# Editing a minibinder against a CatB-related O-acetyltransferase

The target was a CatB-related O-acetyltransferase from Actinomycetes, possibly a single domain of the enzyme. Its binding site consisted of short strands rich in valine and isoleucine, flanked by loops and several acidic residues. All structures and binding effects described here were computed, and none was measured.

Target sequence: MIGDFVMIGMGVQIVGREDHALDEIGVPMLLSTWVGDRPEMGRDSVVIGCDVWIGGGATVLSGIEIGDGAVIGAGAVVTKDVDSFAIVGGSPARVIGHRFSNEDDRRKHLAIVKKLSASK

Starting 63-residue minibinder: SSYTITIKGPPKIKIEDGKLIINMNGKFPTKEEVEELKKKNPDYDIDIEQDKKDNTITLTISR

The two are predicted to dock like this:
Amino acid sequence: MIGDFVMIGMGVQIVGREDHALDEIGVPMLLSTWVGDRPEMGRDSVVIGCDVWIGGGATVLSGIEIGDGAVIGAGAVVTKDVDSFAIVGGSPARVIGHRFSNEDDRRKHLAIVKKLSASK
Amino acid sequence: SSYTITIKGPPKIKIEDGKLIINMNGKFPTKEEVEELKKKNPDYDIDIEQDKKDNTITLTISR
Repeated sequence: MIGDFVMIGMGVQIVGREDHALDEIGVPMLLSTWVGDRPEMGRDSVVIGCDVWIGGGATVLSGIEIGDGAVIGAGAVVTKDVDSFAIVGGSPARVIGHRFSNEDDRRKHLAIVKKLSASK
Repeated sequence: SSYTITIKGPPKIKIEDGKLIINMNGKFPTKEEVEELKKKNPDYDIDIEQDKKDNTITLTISR
């Protein structure tokens, strides 16, 4: 088994949620505060955990974390955080299931996966 | 195995504790930033293709 064990299908895209400020009265969108000219904010980040599978053609907006062991269905549009081991699908993506039936199995699984990642 | 991500907008990219962290900061990574990412992750082949016309980056990570 290899590193962080992420699988990502073809055509998956990461897209910024707010490249320009949305709330500057009297300032056209193109001229509003650009993301490169302001401090980094949580809404600019995407974090993808280990043992994640993102199905082909999915779109992931910035400002979210995809937890360890999560599954993103093909063509899904992810607009909110995805909990560890959650299975999500659709546009916007919604939880449709979870990997493993209980938290003990999830913890045991992740401990083994992270050990494999470290042992290279 | 390998995977490829298209990032719509310039990012800063990190890999920490098996997590891929992408910060959409609006700035294309410098050559130094790309080399540092590769140095910190020697077990992976990391390729970053920049398309400034389309404001995109294609990130490919493989072993």

In the starting model, the binder's first strand paired with the target backbone at V12 and I14, while its third strand and the following loop paired with target I48, V46 and D44. Each round edited the best binder so far, called the reference, and was compared with it.

## Round 1: T6H

Binder T6, in the first strand, formed backbone hydrogen bonds with target V12 and I14. Histidine ranked about the same and was not kept. It preserved those bonds and touched target G11, suggesting that this position contributed mainly through its backbone.

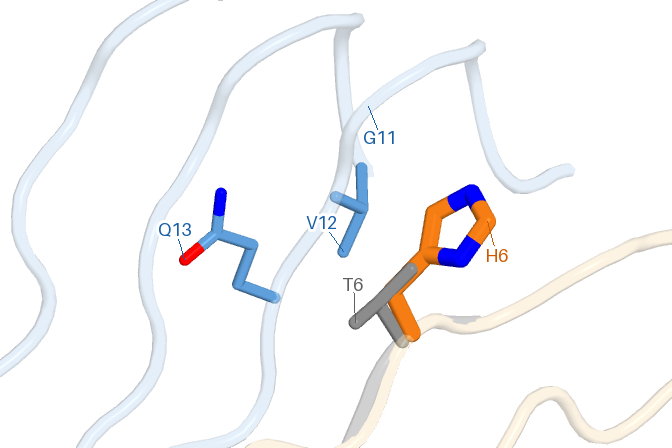
T6H beside target G11, V12 and Q13, with the old side chain gray, the new one orange and target residues blue. The close-ups each come from a single predicted structure, whose polar contacts are dashed; the description keeps to bonds found in a majority of the models.

## Round 2: Y3V, G26Y, K27Y and R63I

Among these binder loop residues, Y3 lay against target V6 and I8, and K27 hydrogen-bonded to the backbone of target G36. G26 grazed target W34 and V35, as R63 did target G3. The variant ranked far worse and could not be placed reliably on the target, leaving the responsible edit unknown.

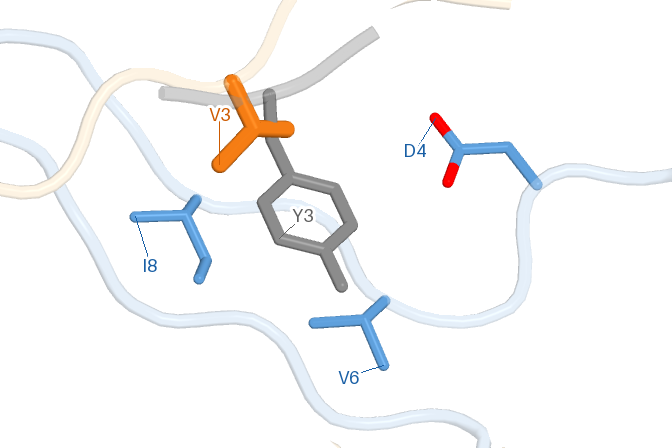
Y3V near target D4, V6 and I8.

## Round 3: K19E and N23F

In the binder's third strand, K19 touched target V47 and formed a salt bridge with target E65, while N23 met target E40 and hydrogen-bonded to target S45. The pair underperformed in silico, with no dependable pose. Repulsion between the new glutamate and target E65 is plausible, although neither edit was tested alone.

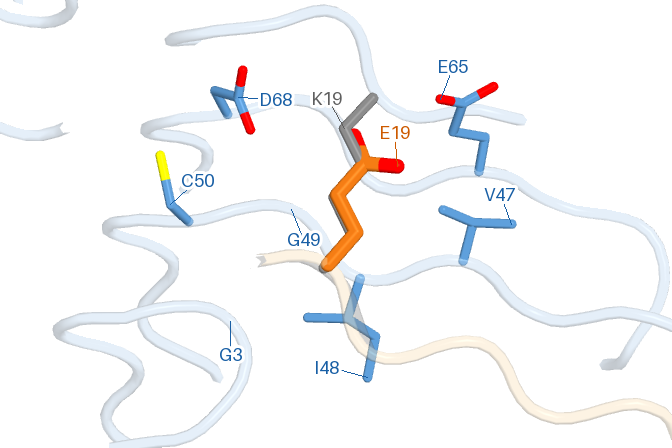
K19E near target V47, E65 and D68.

## Round 4: K8V, N23D, N25D and D43S

Binder K8 rested on target Q13 and V15, N23 and N25 lay near target E40, and D43 formed a salt bridge with target K120. These edits were predicted to diminish binding. The new contacts were uncertain, but adding aspartates beside a glutamate while removing a charge pair may have been electrostatically costly.

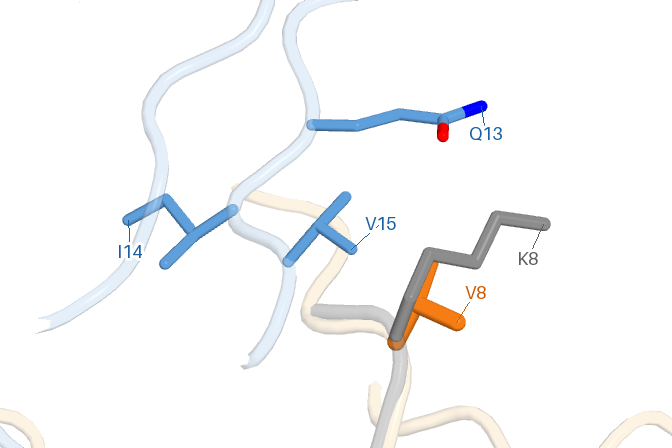
K8V beside target Q13, I14 and V15.

## Round 5: Y3V, K19P, N23E and D43F

The replaced residues included binder Y3, against target V6 and I8, and N23, beside target E40 and S45. Binder K19 and D43 supplied the salt bridges. This combination ranked far worse and yielded no trustworthy complex. Neither salt bridge could survive, and proline may also have distorted the third strand.

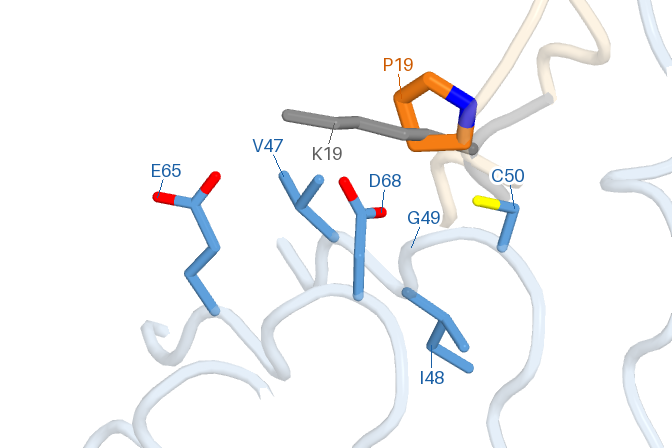
K19P near target V47, I48 and E65.

## Round 6: K27L and R63S

Binder K27 lay against target G36 and hydrogen-bonded to its backbone, whereas terminal R63 only brushed target G3. The variant ranked worse, and its placement was unresolved. Leucine's inability to form a side-chain hydrogen bond offers one possible explanation.

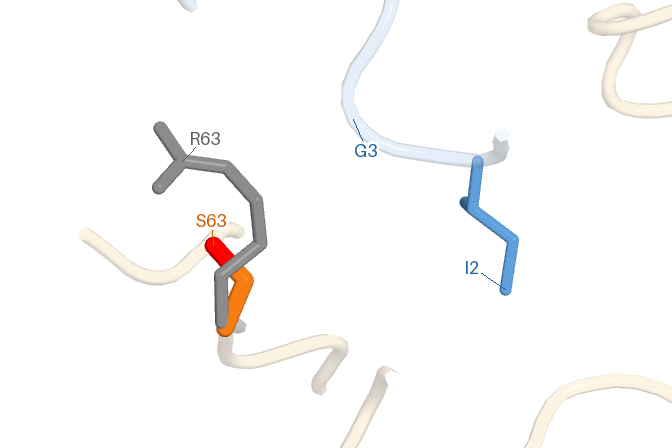
R63S near target I2 and G3.

## Round 7: K27W

Here the binder lysine contacting target G36 was replaced alone. Tryptophan underperformed in silico and gave no reliable pose. Every variant with an aromatic or aliphatic replacement here had fared worse, suggesting that this loop preferred a flexible, polar side chain.

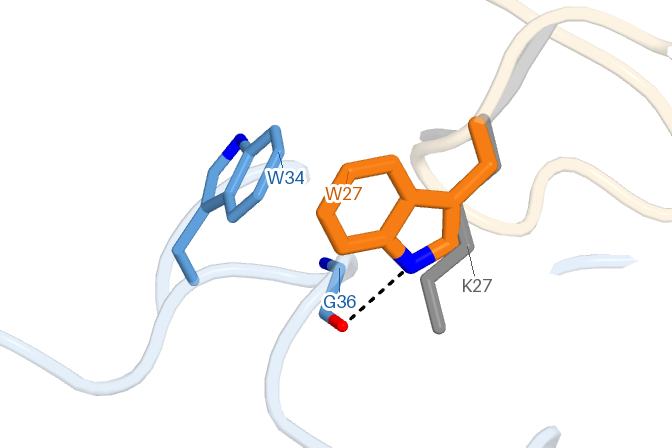
K27W beside target W34 and G36.

## Round 8: I5L

Binder I5, in the first strand, sat against target I8 and I14. Predicted binding was essentially unchanged, and the edit was not retained. Leucine kept those contacts and reached target V12, so the hydrophobic patch apparently accepted either branching pattern.

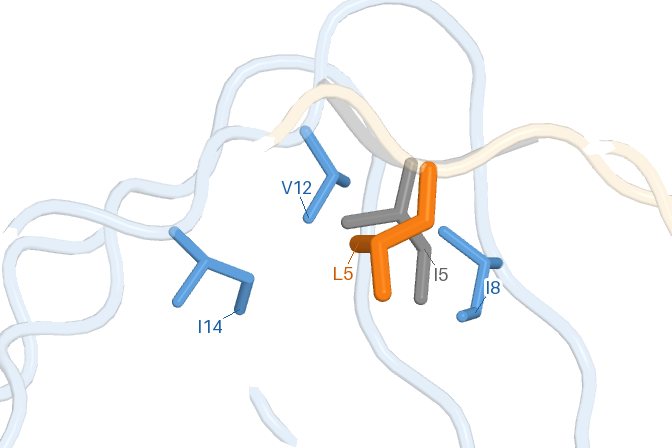
I5L among target I8, V12 and I14.

## Round 9: I7E

Further along that strand, binder I7 made a hydrophobic contact with target I14. Glutamate was predicted to diminish binding greatly. No credible pose emerged, but a carboxylate would probably be poorly accommodated in these nonpolar surroundings.

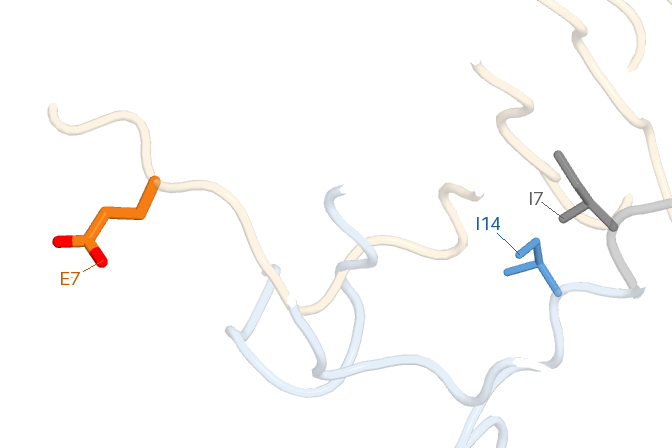
I7E near target I14, with the variant superimposed on the earlier design's pose.

## Round 10: I22L

Binder I22, in the third strand, touched target I14 and paired with the backbone of target V46. Leucine ranked level with the starting design, which remained the reference. It added packing against target V46, and binder M24 reached target V15, while binder N23 lost its hydrogen bond to target S45. These changes may have offset one another.

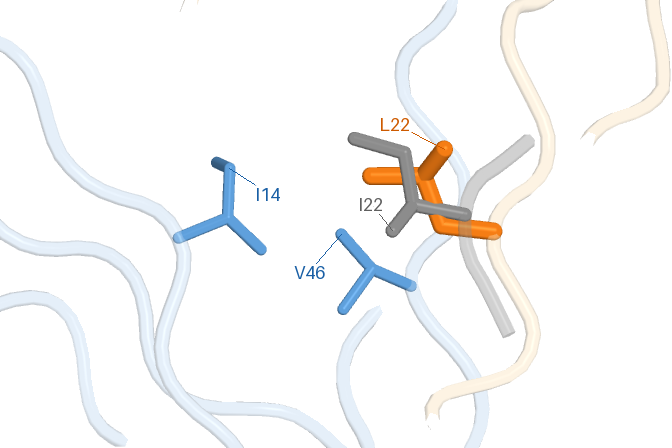
I22L beside target I14 and V46.

## Round 11: I22F

The same binder isoleucine, next to target I14 and V46, was changed to phenylalanine. This variant ranked better and became the reference. F22 kept the backbone bond and packed against both residues. Binder M24 gained target I14 and V15, while the bond to target S45 again disappeared. Because leucine had made similar contacts, the advantage probably came from the larger ring filling the space more completely.

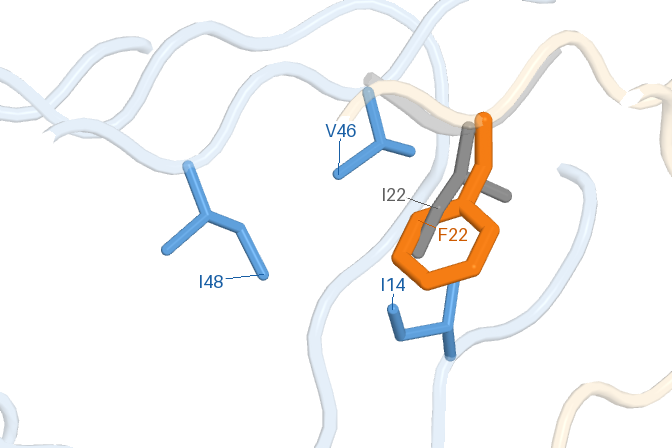
I22F among target I14, V46 and I48.

## Round 12: Y3H, P11A, N23M and P29L

In the new reference, binder Y3 touched target I8 and N23 touched target E40, while neither loop proline made lasting contact. Together, the edits were predicted to boost binding, and all were carried forward.

H3 hydrogen-bonded to the target backbone at V6 and I8 and touched target M7, while M23 extended across target E40, D44 and S45. Binder N25 gained a hydrogen bond to target E40, although K27 left target G36 and M24 stopped packing against target D44. The new contacts may have outweighed these losses, but no single edit could be credited.

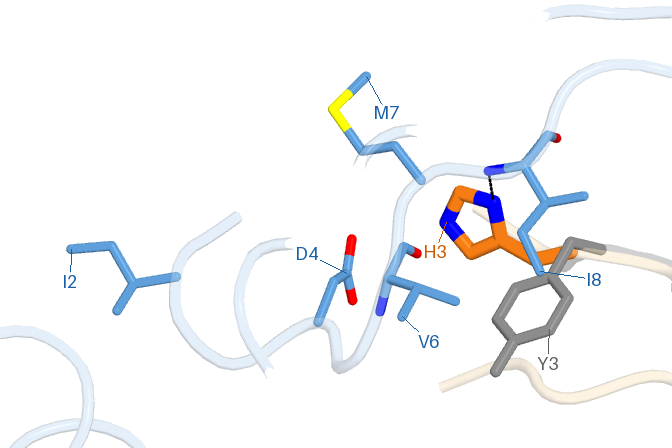
Y3H beside target V6, M7 and I8.

## Round 13: K8P

Binder K8, just beyond the first strand, lay across target Q13 and V15 and shared a backbone hydrogen bond with target I14. Proline ranked worse. Of those contacts only Q13 remained, and binder H3 lost its hydrogen bonds, although K27 regained target G36. Proline lacks an amide hydrogen and restricts the backbone, which probably disturbed the strand pairing.

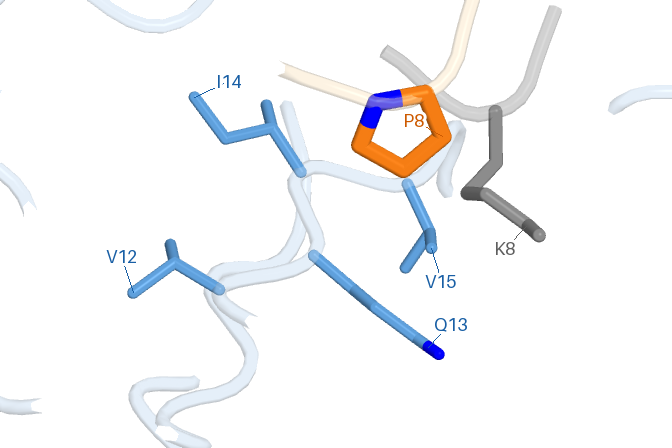
K8P beside target Q13, I14 and V15.

## Round 14: H3N and M24L

Binder H3 bonded to the target backbone at V6 and I8. Loop residue M24 touched target I14, V15, G16 and S62 and paired with the backbone of target D44. The variant outperformed the reference in silico and replaced it.

The hydrogen bonds persisted, but N3 no longer touched target M7, and L24 packed only against target I14 and V15. The contacts did not explain the gain, though leucine's lower flexibility may have contributed.

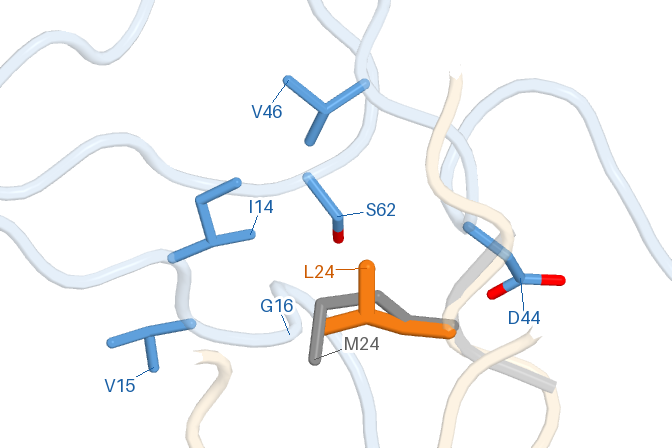
M24L near target I14, V15, G16, D44 and S62.

## Round 15: F22L

Binder F22 lay against target I14 and V46. Exchanging it for leucine was predicted to diminish binding. L22 kept the same partners, and binder L20 gained packing against target I48. As in rounds 10 and 11, how fully the side chain filled this space seemed to matter more than which residues it touched.

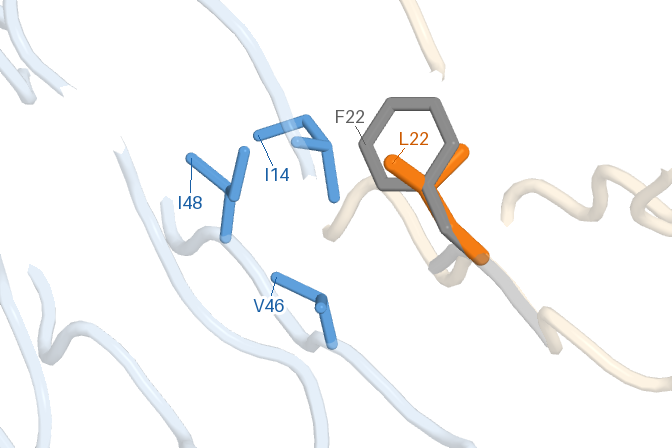
F22L among target I14, V46 and I48.

## Round 16: I7T and F22Y

Binder I7 now only skimmed target I14, while F22 covered target I14 and V46. The double edit ranked far worse, with no convincing pose. Each substitution brought a hydroxyl toward the hydrophobic cluster, where it may have lacked a hydrogen-bonding partner.

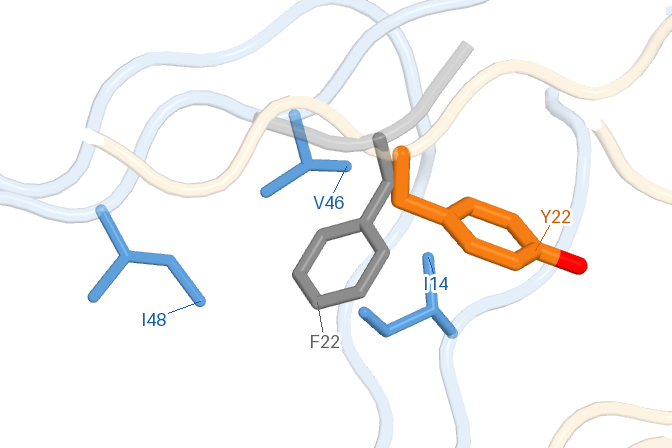
F22Y near target I14, V46 and I48.

## Round 17: N25A

Binder loop residue N25 touched and hydrogen-bonded to target E40. Alanine made little difference to the ranking, so asparagine stayed. A25 retained the packing without the hydrogen bond, implying that this bond contributed little.

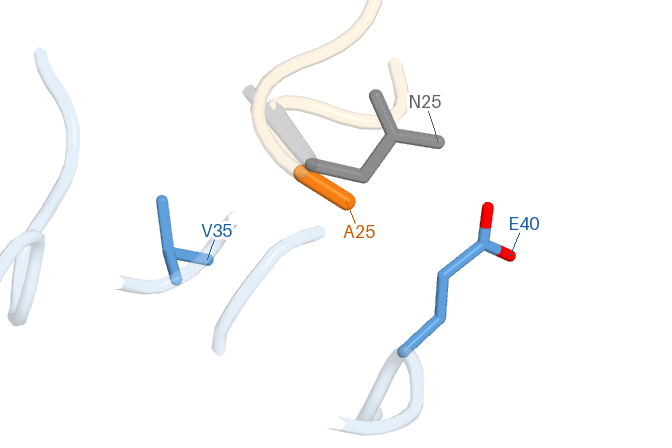
N25A beside target V35 and E40.

## Round 18: N3Y and L24P

Binder N3 bonded to the target backbone at V6 and I8, while L24 touched target I14 and V15 and paired with target D44. The variant underperformed severely in silico.

The binder shifted, with Y3 bonding instead to target I2 and G3. P24 lost the backbone bond to target D44, and T6 lost its pairing with target V12 and I14. A new salt bridge from binder K14 to target E40 evidently did not compensate. Proline is a plausible cause, since tyrosine had been compatible with the starting pose, but the edits were not separated.

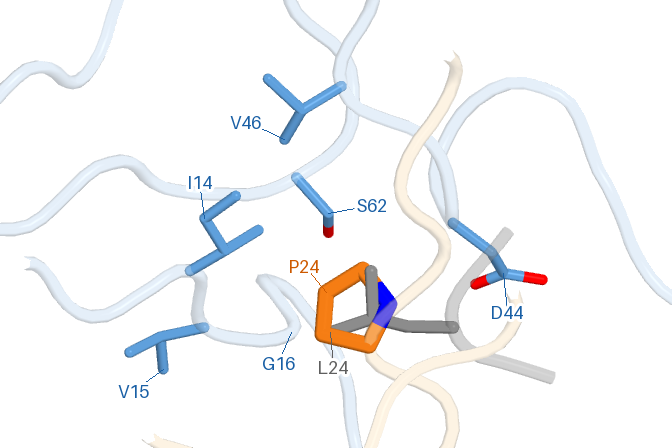
L24P near target I14, V15, G16 and D44.

## Round 19: N3L, I7V, F22W and L24F

Binder N3 supplied hydrogen bonds to target V6 and I8, while binder I7, F22 and L24 clustered around target I14. This variant ranked far worse, leaving the reference unchanged.

L3 made only packing contacts, and V7 touched target I14. W22 packed against target I48 instead of I14 and V46, while F24 spread onto target G16, D44 and V46. Binder T6 again lost its backbone pairing. The larger rings may have crowded the first strand as its polar anchor was removed.

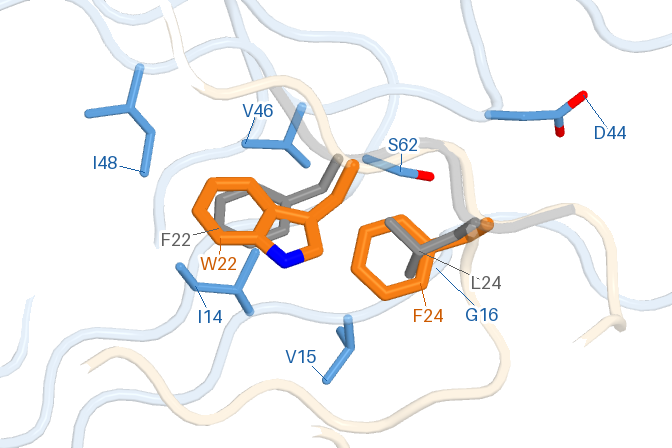
L24F and F22W among target I14, V15, D44, V46 and I48.

## The resulting design

The best design came from round 14 and ranked far better than the start, with a confidently predicted interface. It carried Y3N, P11A, I22F, N23M, M24L and P29L.

Final sequence: SSNTITIKGPAKIKIEDGKLIFMLNGKFLTKEEVEELKKKNPDYDIDIEQDKKDNTITLTISR

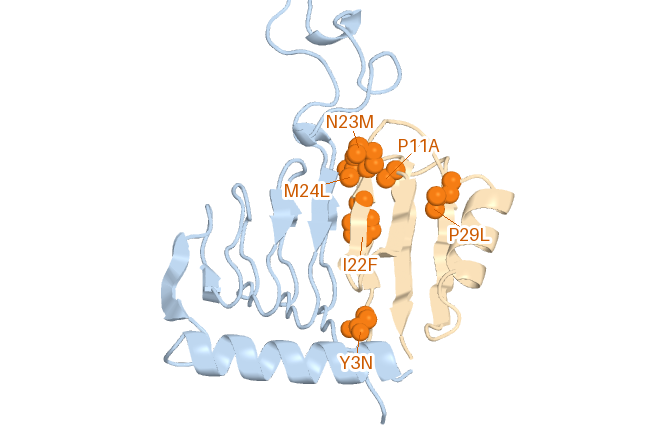
The final complex, with the target pale blue, the binder pale orange and side chains differing from the start shown as orange spheres.

## What this target wants from a binder

The predictions favored backbone pairing on both sides of a hydrophobic cluster. Binder T6 and K8 paired with the target segment from V12 to I14, and binder L20, F22 and L24 with target I48, V46 and D44. Within the cluster, phenylalanine at binder position 22 had the clearest support, accompanied by isoleucine or leucine at 5, isoleucine at 7 and leucine at 24.

At the margins, the favored binders carried a compact hydrogen-bonding residue at position 3 and methionine at 23, although these, like L24, arrived with other edits. They retained K19 opposite target E65, D43 near target K120, and K27. Binder positions 6 and 25 tolerated the single edits tried.

The predictions argued against glutamate at binder position 7, proline at 8 and tryptophan at 27. Less directly, combined edits cautioned against proline at 19 or 24, acidic residues facing target E40 or E65, and hydroxyls or extra aromatic bulk around target I14.